# Reading a Minibinder's Interface with a Thioesterase

The target is a thioesterase from Actinomycetota: MIETASVTHVVTADDTALALGSGDLEVLATPRVLAWIEEATCAALDLQPGQTSVGTRVDLEHLAASPVGAEVTATATVLLTDGRLVRFQVVAQDASGTLLASGEVRRVVVDRERFLSRITPVGD

The starting minibinder has 83 residues: GEAAELAREQRSFEQFLEFFHRQAKAARREDIEPEEIIAVFVQTFKNIVSPKMYERYKDELKRRMKEIMPVVDREVAEERARQ

Structure prediction before any mutation:
């Protein structure tokens, strides 16, 4: 069974390259497209209680600009699962169906408590 | 109108095939099997276009992806020969 999920957002002033500091134009920022894509990758996973996932690799082409007010849908589909590693084919598109971004995202499924226990708190 | 909608669908379909070509090449570099790649991209297309558009293009999509895959494999083989 192929696991997939989509999420939809409308671009706001807070989502622009200008607002995020990733450029100087008031158009949808590439990092925000990635955030919405990762949201879709998380939604595509069917995790057990106590599991989470972390992003480990991104390969993304952002091919078209989107203005404030545009509706953007990010879709992630599982391409391959190899143990705890999950590779996603990802796209983003506007309301007309035009592809805005495409690529691959990798996530690793981990135990939440075990993962957090390995992170050294600041000051230790 | 209908003519404008069908023209837009055709442009979107060709854009999707360009996306498939690039991503299939990346996946084949990692030795993911062609059948798995095609299945995922058919599902992605189905998920991102209207049901009407999917029904209109589904057979051509599968045919075009199968035609593209030998080209992808040749391109990957040529890249590996160059180092």
């Amino acid at each position: 069974m192929i696991e997939t999920a989509s999420v939809t957002h409308v671009v706001t002033a807070d989502d622009t390259a200008l607002a995020l500091g990733s450029g100087d134009l008031e158009v949808l920022a590439t990092p925000r497209v990635l955030a919405w894509i990762e949201e879709a990758t998380c939604a595509a996973l069917d995790l057990q209680p106590g599991q989470t996932s972390v992003g480990t690799r991104v390969d993304l082409e952002h091919l078209a600009a989107s203005p404030v007010g545009a509706e953007v849908t990010a879709t992630a589909t599982v391409l391959l699962t190899d143990g705890r590693l999950v590779r996603f084919q990802v796209v983003a598109q506007d309301a007309s169906g035009t592809l805005l971004a495409s690529g691959e995202v990798r996530r690793v499924v981990v135990d939440r408590e075990r993962f957090l226990s390995r992170i050294t708190p600041v000051g230790d | 109108g209908e003519a404008a909608e069908l023209a837009r669908e055709q442009r979107s379909f060709e854009q999707f095939l360009e996306f498939f070509h690039r991503q299939a090449k990346a996946a084949r570099r990692e030795d993911i099997e062609p059948e798995e790649i095609i299945a995922v991209f058919v599902q992605t297309f189905k998920n991102i276009v209207s049901p009407k558009m999917y029904e209109r293009y589904k057979d051509e999509l599968k045919r075009r992806m199968k035609e593209i895959m030998p080209v992808v494999d040749r391109e990957v083989a040529e890249e590996r020969a160059r180092q």

The site is a face of the target's strands, mixing nonpolar L79 and V91 with polar T77 and Q89 and charged E61, R87 and R106. Beside it, a target loop runs from S96 to L99.

Every structure and binding outcome here is computed, and none is measured. Each round tests swaps in the binder against the incumbent, the best design so far.

## Round 1: F19V

Problem: Say whether F19V raises predicted binding.

Solution: It does, and it becomes the incumbent. The start has no reliable pose, whereas V19 on helix 1 settles against target L99 and S102. Valine probably fits where a ring is too bulky.

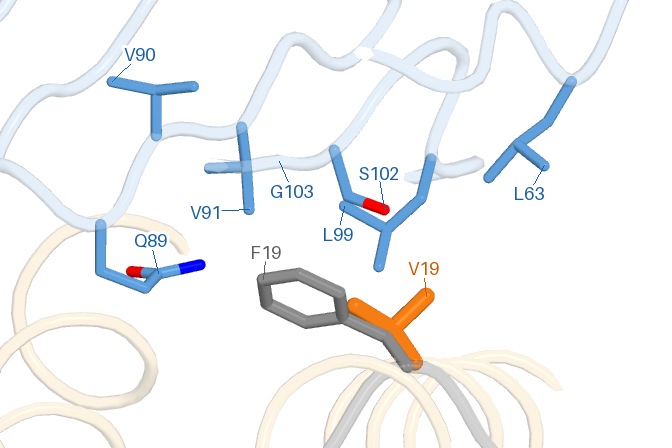
F19V near target L99 and S102, with the old side chain gray, the new one orange and target residues blue. Dashes in these pictures mark polar contacts in a single prediction; the text goes by what most predictions agree on, which may be fewer bonds.

## Round 2: E30Y and V40T

Problem: Do E30Y and V40T cost us anything?

Solution: Yes, predicted binding falls, so we keep neither. E30 forms salt bridges with target R87 and R106, and V40 on helix 2 rests on target T77, L79 and Q89. The variant cannot be placed confidently; lost charge or added polarity could be responsible.

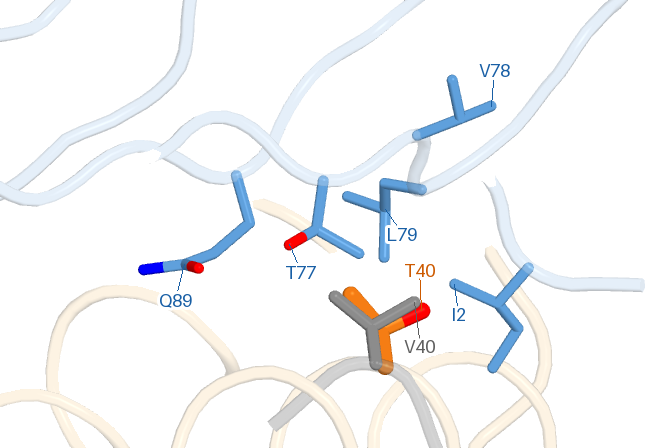
V40T near target T77, L79 and Q89.

## Round 3: Q15F and V19Y

Problem: How should Q15F with V19Y rank against the incumbent?

Solution: Below it in predicted binding. No dependable pose emerges. Phenylalanine cannot reproduce Q15's hydrogen bond to the backbone of target L99, and tyrosine returns a ring to position 19. Either may hurt.

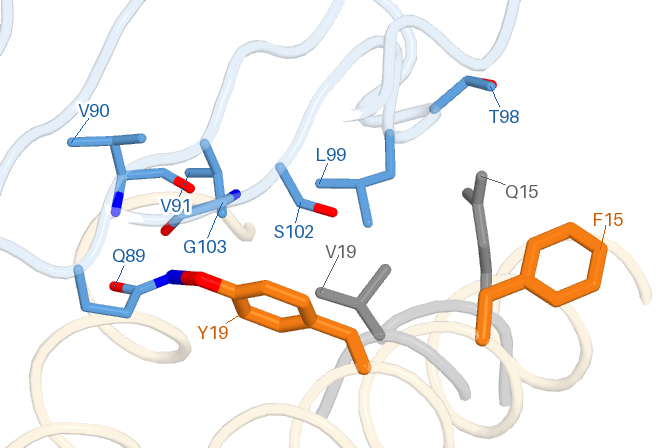
Q15F and V19Y near target L99 and S102.

## Round 4: S12Y and F16M

Problem: Help me check: do S12Y and F16M make a better binder?

Solution: No, a poorer one is predicted. In the incumbent, S12 grazes target S96 and G97, and F16 grazes target L99. Such light contacts do not explain why the variant's pose becomes uncertain.

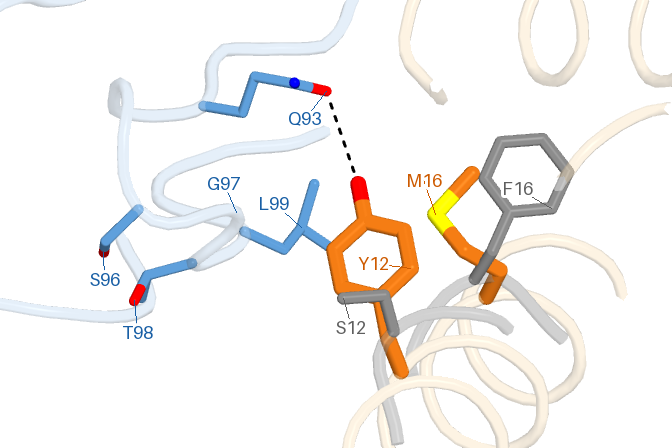
S12Y and F16M near target S96, G97 and L99.

## Round 5: S12M and E30D

Problem: Should S12M with E30D count as a gain?

Solution: Yes, modelled binding improves, and both carry forward. The longer M12 reaches target L99, D30 keeps the salt bridges to target R87 and R106, and binder I48 now meets target V91. Added nonpolar contact may help, though this round cannot separate the swaps.

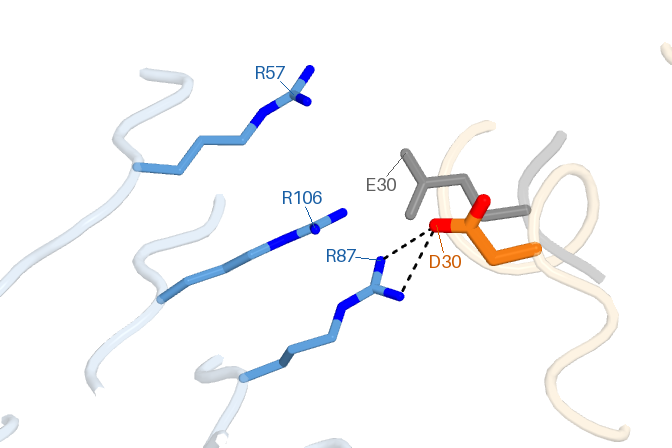
E30D near target R87 and R106.

## Round 6: Q23L

Problem: Suppose we swap in Q23L. Is that an upgrade?

Solution: No, the prediction is a wash, and Q23 stays. Leucine still touches target G103 but loses the hydrogen bond to target Q89. Binder R22 gains hydrogen bonds to target S102, perhaps compensating.

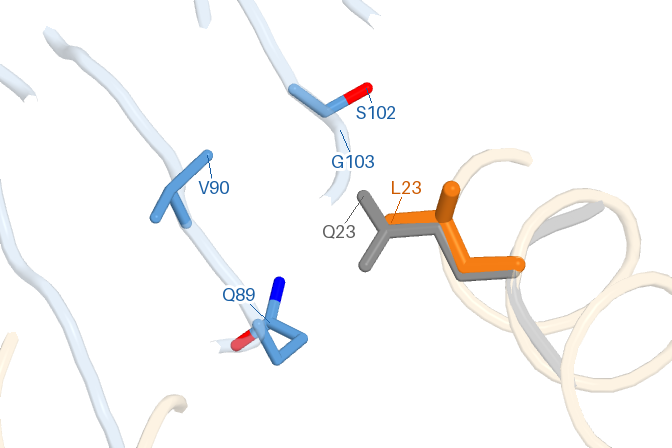
Q23L near target Q89, S102 and G103.

## Round 7: T44Y

Problem: Say whether T44Y raises predicted binding.

Solution: It lowers it sharply, so T44 stays. This helix 2 threonine hydrogen-bonds to target T77 and Q89; with tyrosine, no reliable pose remains. Both carry a hydroxyl, but tyrosine's sits beyond a large ring that probably cannot fit.

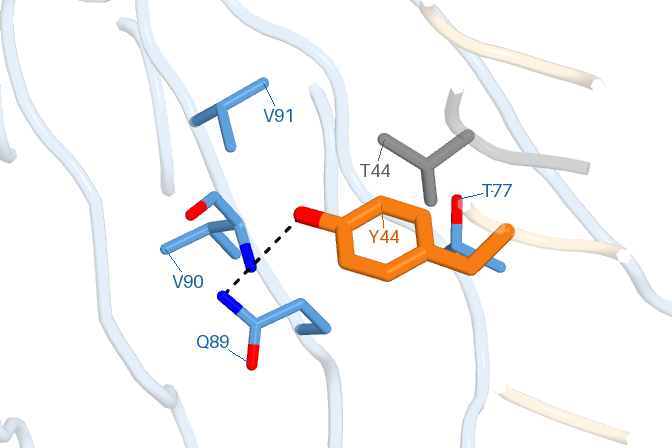
T44Y near target T77 and Q89.

## Round 8: D30N and I32V

Problem: Is there a price for D30N with I32V?

Solution: Yes, predicted binding drops, and the incumbent holds. Neutral N30 only brushes target R87 and R106, without salt bridges. In the binder's loop, the shorter V32 keeps target L79 but loses L80. Either loss could outweigh binder Q23's new contacts with target S102.

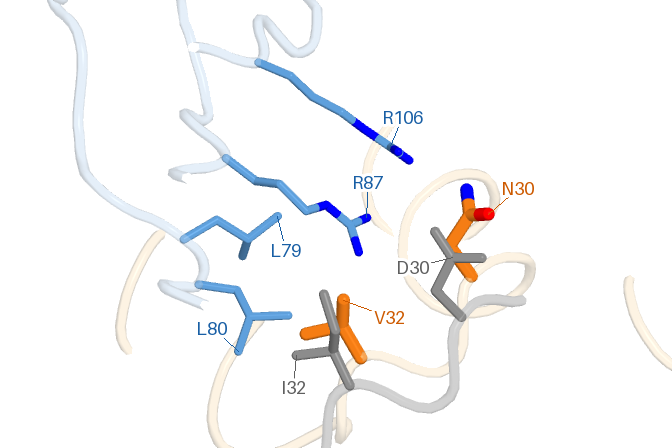
D30N and I32V near target L79, L80, R87 and R106.

## Round 9: F41L

Problem: Where should F41L rank?

Solution: Below the incumbent in computed binding. Both side chains touch target Q89 from helix 2, but binder M12, V19 and Q23 lose their packing against target L99, S102 and G103, respectively. The ring may help position helix 1.

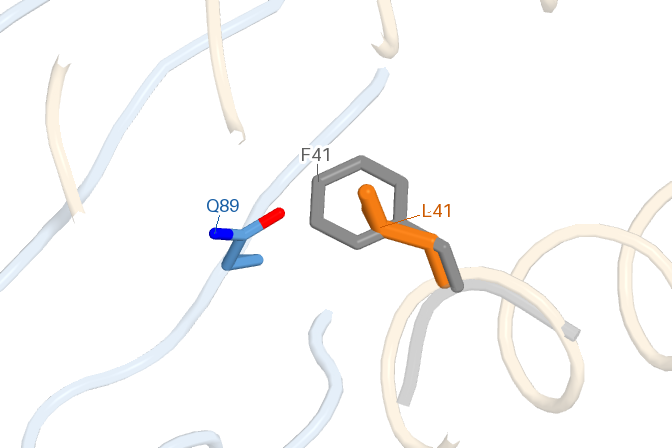
F41L near target Q89.

## Round 10: A27M and I32P

Problem: Check this with me: do A27M and I32P give a better binder?

Solution: No, it is predicted to be poorer, and we keep neither. M27 lies against target L79 and Q89, where alanine hardly reaches L79. Proline trades I32's packing against target L79 and L80 for glancing contact with L79 and R87. That loss, or a stiffened loop, may outweigh the added contacts, but neither swap is tested alone.

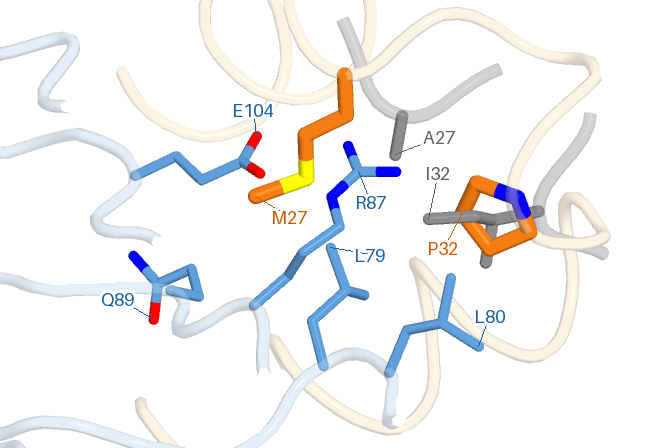
A27M and I32P near target L79, L80 and Q89.

## Round 11: M12N

Problem: Is M12N a gain-of-binding variant?

Solution: Yes, by prediction, and it joins the incumbent. Asparagine leaves target L99, hydrogen-bonds to the backbone of target S96 and rests against G97. Binder Q23 also gains a hydrogen bond to target S102, while binder F16 loses its packing against target L99. A short amide seems to suit this loop's exposed backbone.

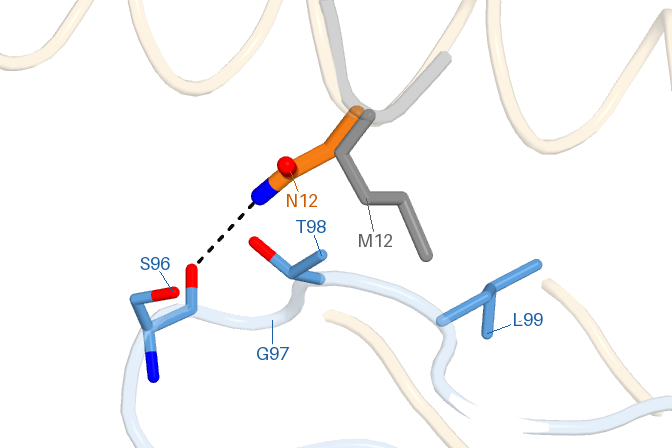
M12N near target S96, G97 and L99.

## Round 12: N47V

Problem: Suppose we introduce N47V. Does that upgrade binding?

Solution: Yes, an upgrade is predicted, and V47 carries forward. On helix 2, a hydrogen bond to target T4 gives way to packing, plausibly against threonine's methyl group. Binder Q43 also reaches target T4, although binder T44 loses contact with target V91.

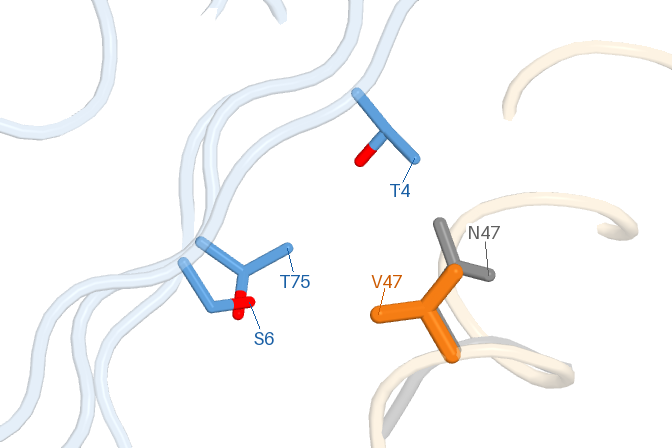
N47V near target T4, S6 and T75.

## Round 13: I48L

Problem: Say whether I48L raises predicted binding.

Solution: It lowers it, so I48 stays. Both residues touch target Q93 and hydrogen-bond to it through their backbone, but leucine exchanges target T75 for V91. Since they are isomers, the position of the branch probably matters.

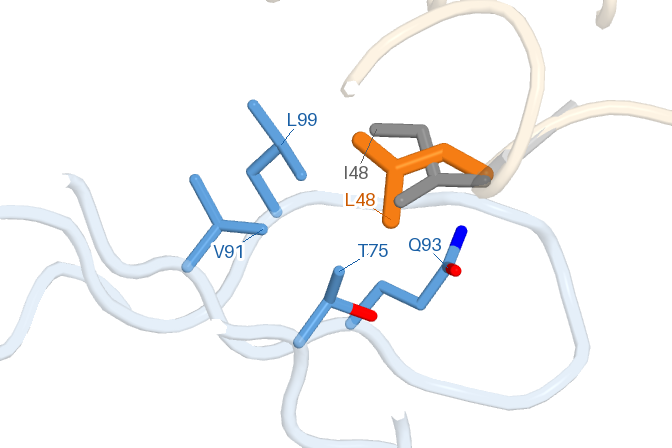
I48L near target T75, V91 and Q93.

## Round 14: N12Q

Problem: Does N12Q cost us anything?

Solution: Yes, modelled binding weakens, and we retain N12. The longer amide shifts its hydrogen bond from the backbone of target S96 to that of G97, while binder F16 regains target L99. Asparagine's reach apparently gives better geometry.

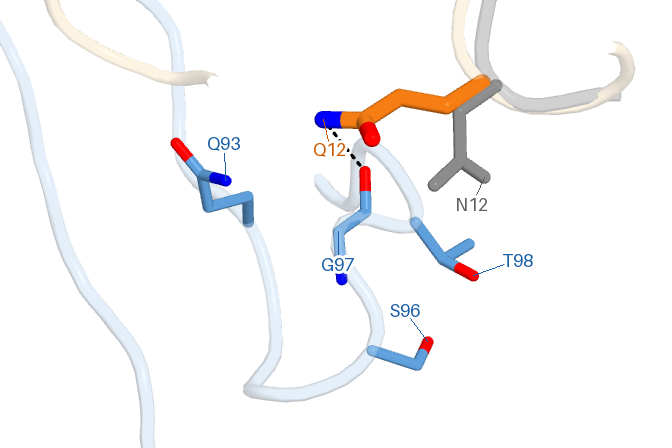
N12Q near target S96 and G97.

## Round 15: R22F and Q23F

Problem: How should R22F with Q23F rank?

Solution: Above the incumbent in predicted binding, so both carry forward. F22 gives up arginine's salt bridge with target E61 and scarcely touches it. F23 loses hydrogen bonds to target Q89 and S102 but spreads across target L79, Q89, G103 and E104. That broad packing plausibly pays for the losses, though neither swap is isolated.

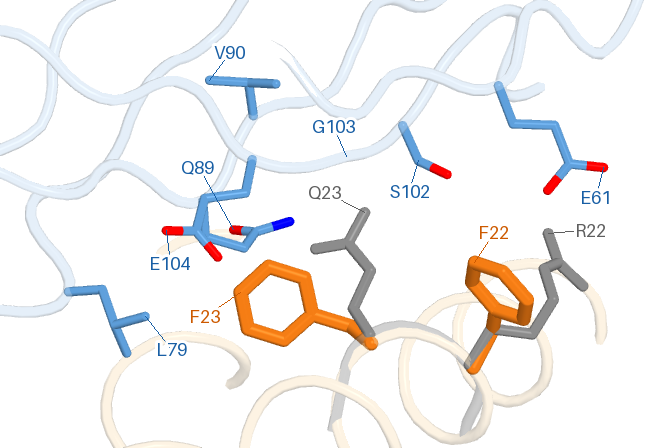
R22F and Q23F near target E61, L79, Q89, G103 and E104.

## Round 16: D30E

Problem: Help me judge: does D30E make a better binder?

Solution: No, the two are predicted to be on par, and D30 stays. Either acid forms salt bridges with target R87 and R106, so charge seems to matter more than length. This hints that S12M drove the gain in round 5, although the surrounding design has changed.

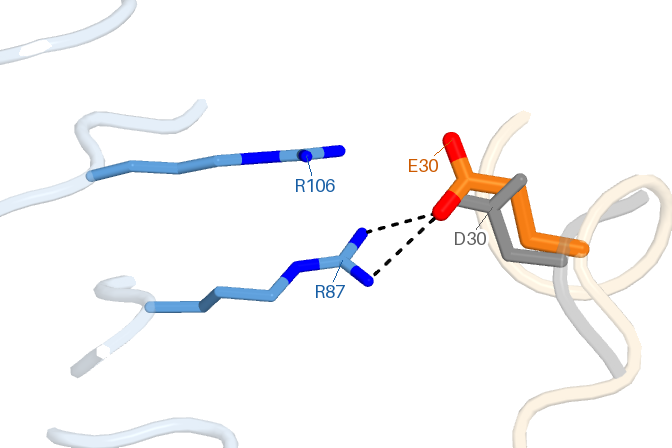
D30E near target R87 and R106.

## Round 17: V40E

Problem: Should V40E count as a gain?

Solution: No, predicted binding falls steeply, and V40 stays. Valine nestles against target T77, L79 and Q89, whereas the variant has no trustworthy pose. Glutamate would probably bury an unpaired charge there.

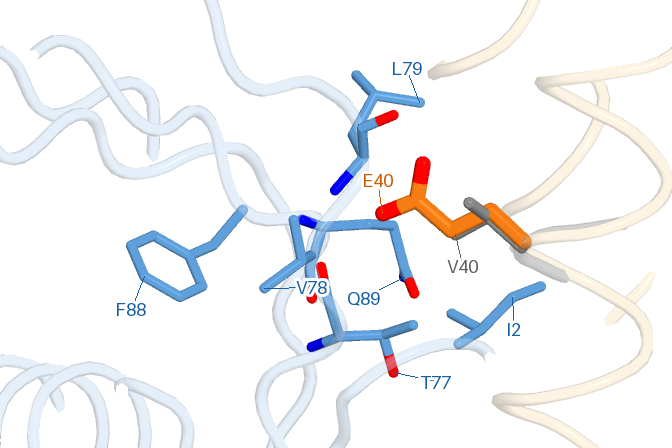
V40E, laid onto the incumbent's pose, near target T77, L79 and Q89.

## What this target wants

The best design overall is the round 15 variant, predicted to bind far better than the start. It carries S12N, F19V, R22F, Q23F, E30D and N47V.

Its sequence: GEAAELAREQRNFEQFLEVFHFFAKAARRDDIEPEEIIAVFVQTFKVIVSPKMYERYKDELKRRMKEIMPVVDREVAEERARQ

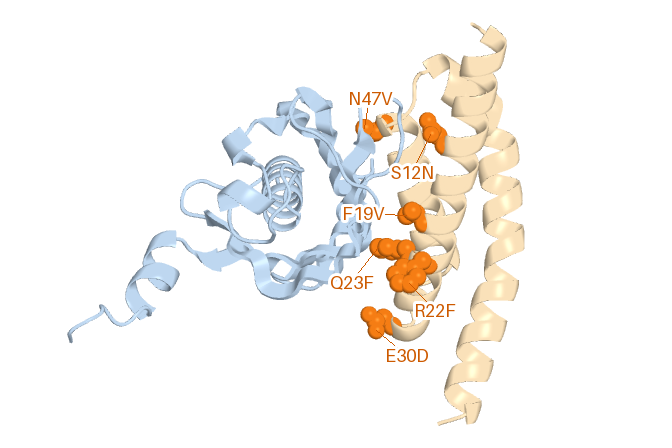
The final complex, with the target pale blue, the binder pale orange and side chains that differ from the start as orange spheres.

On binder helix 1, the predictions favor hydrogen bonds to the target loop's backbone, from R8 and N12 to target S96 and from Q15 to target L99. They also favor compact valine at 19, a broad ring at 23 (tested only alongside F22) and either acid at 30, facing target R87 and R106.

Further along the binder, they favor branched nonpolar I32 and V40 against target L79, aromatic F41 against target Q89, and small, polar T44 bonding to target T77 and Q89. Binder Q43 covers target I2, T4 and T77, and I48 fits target T75 and Q93. Valine outranks asparagine at 47, though it is not among the final design's main contacts.

Above all, the predictions argue against glutamate at 40 and a bulky ring at 44. They also disfavor rings at 19 and the paired swaps that remove the acid at 30 or alter I32. Even conservative swaps such as N12Q, F41L and I48L carry a predicted cost.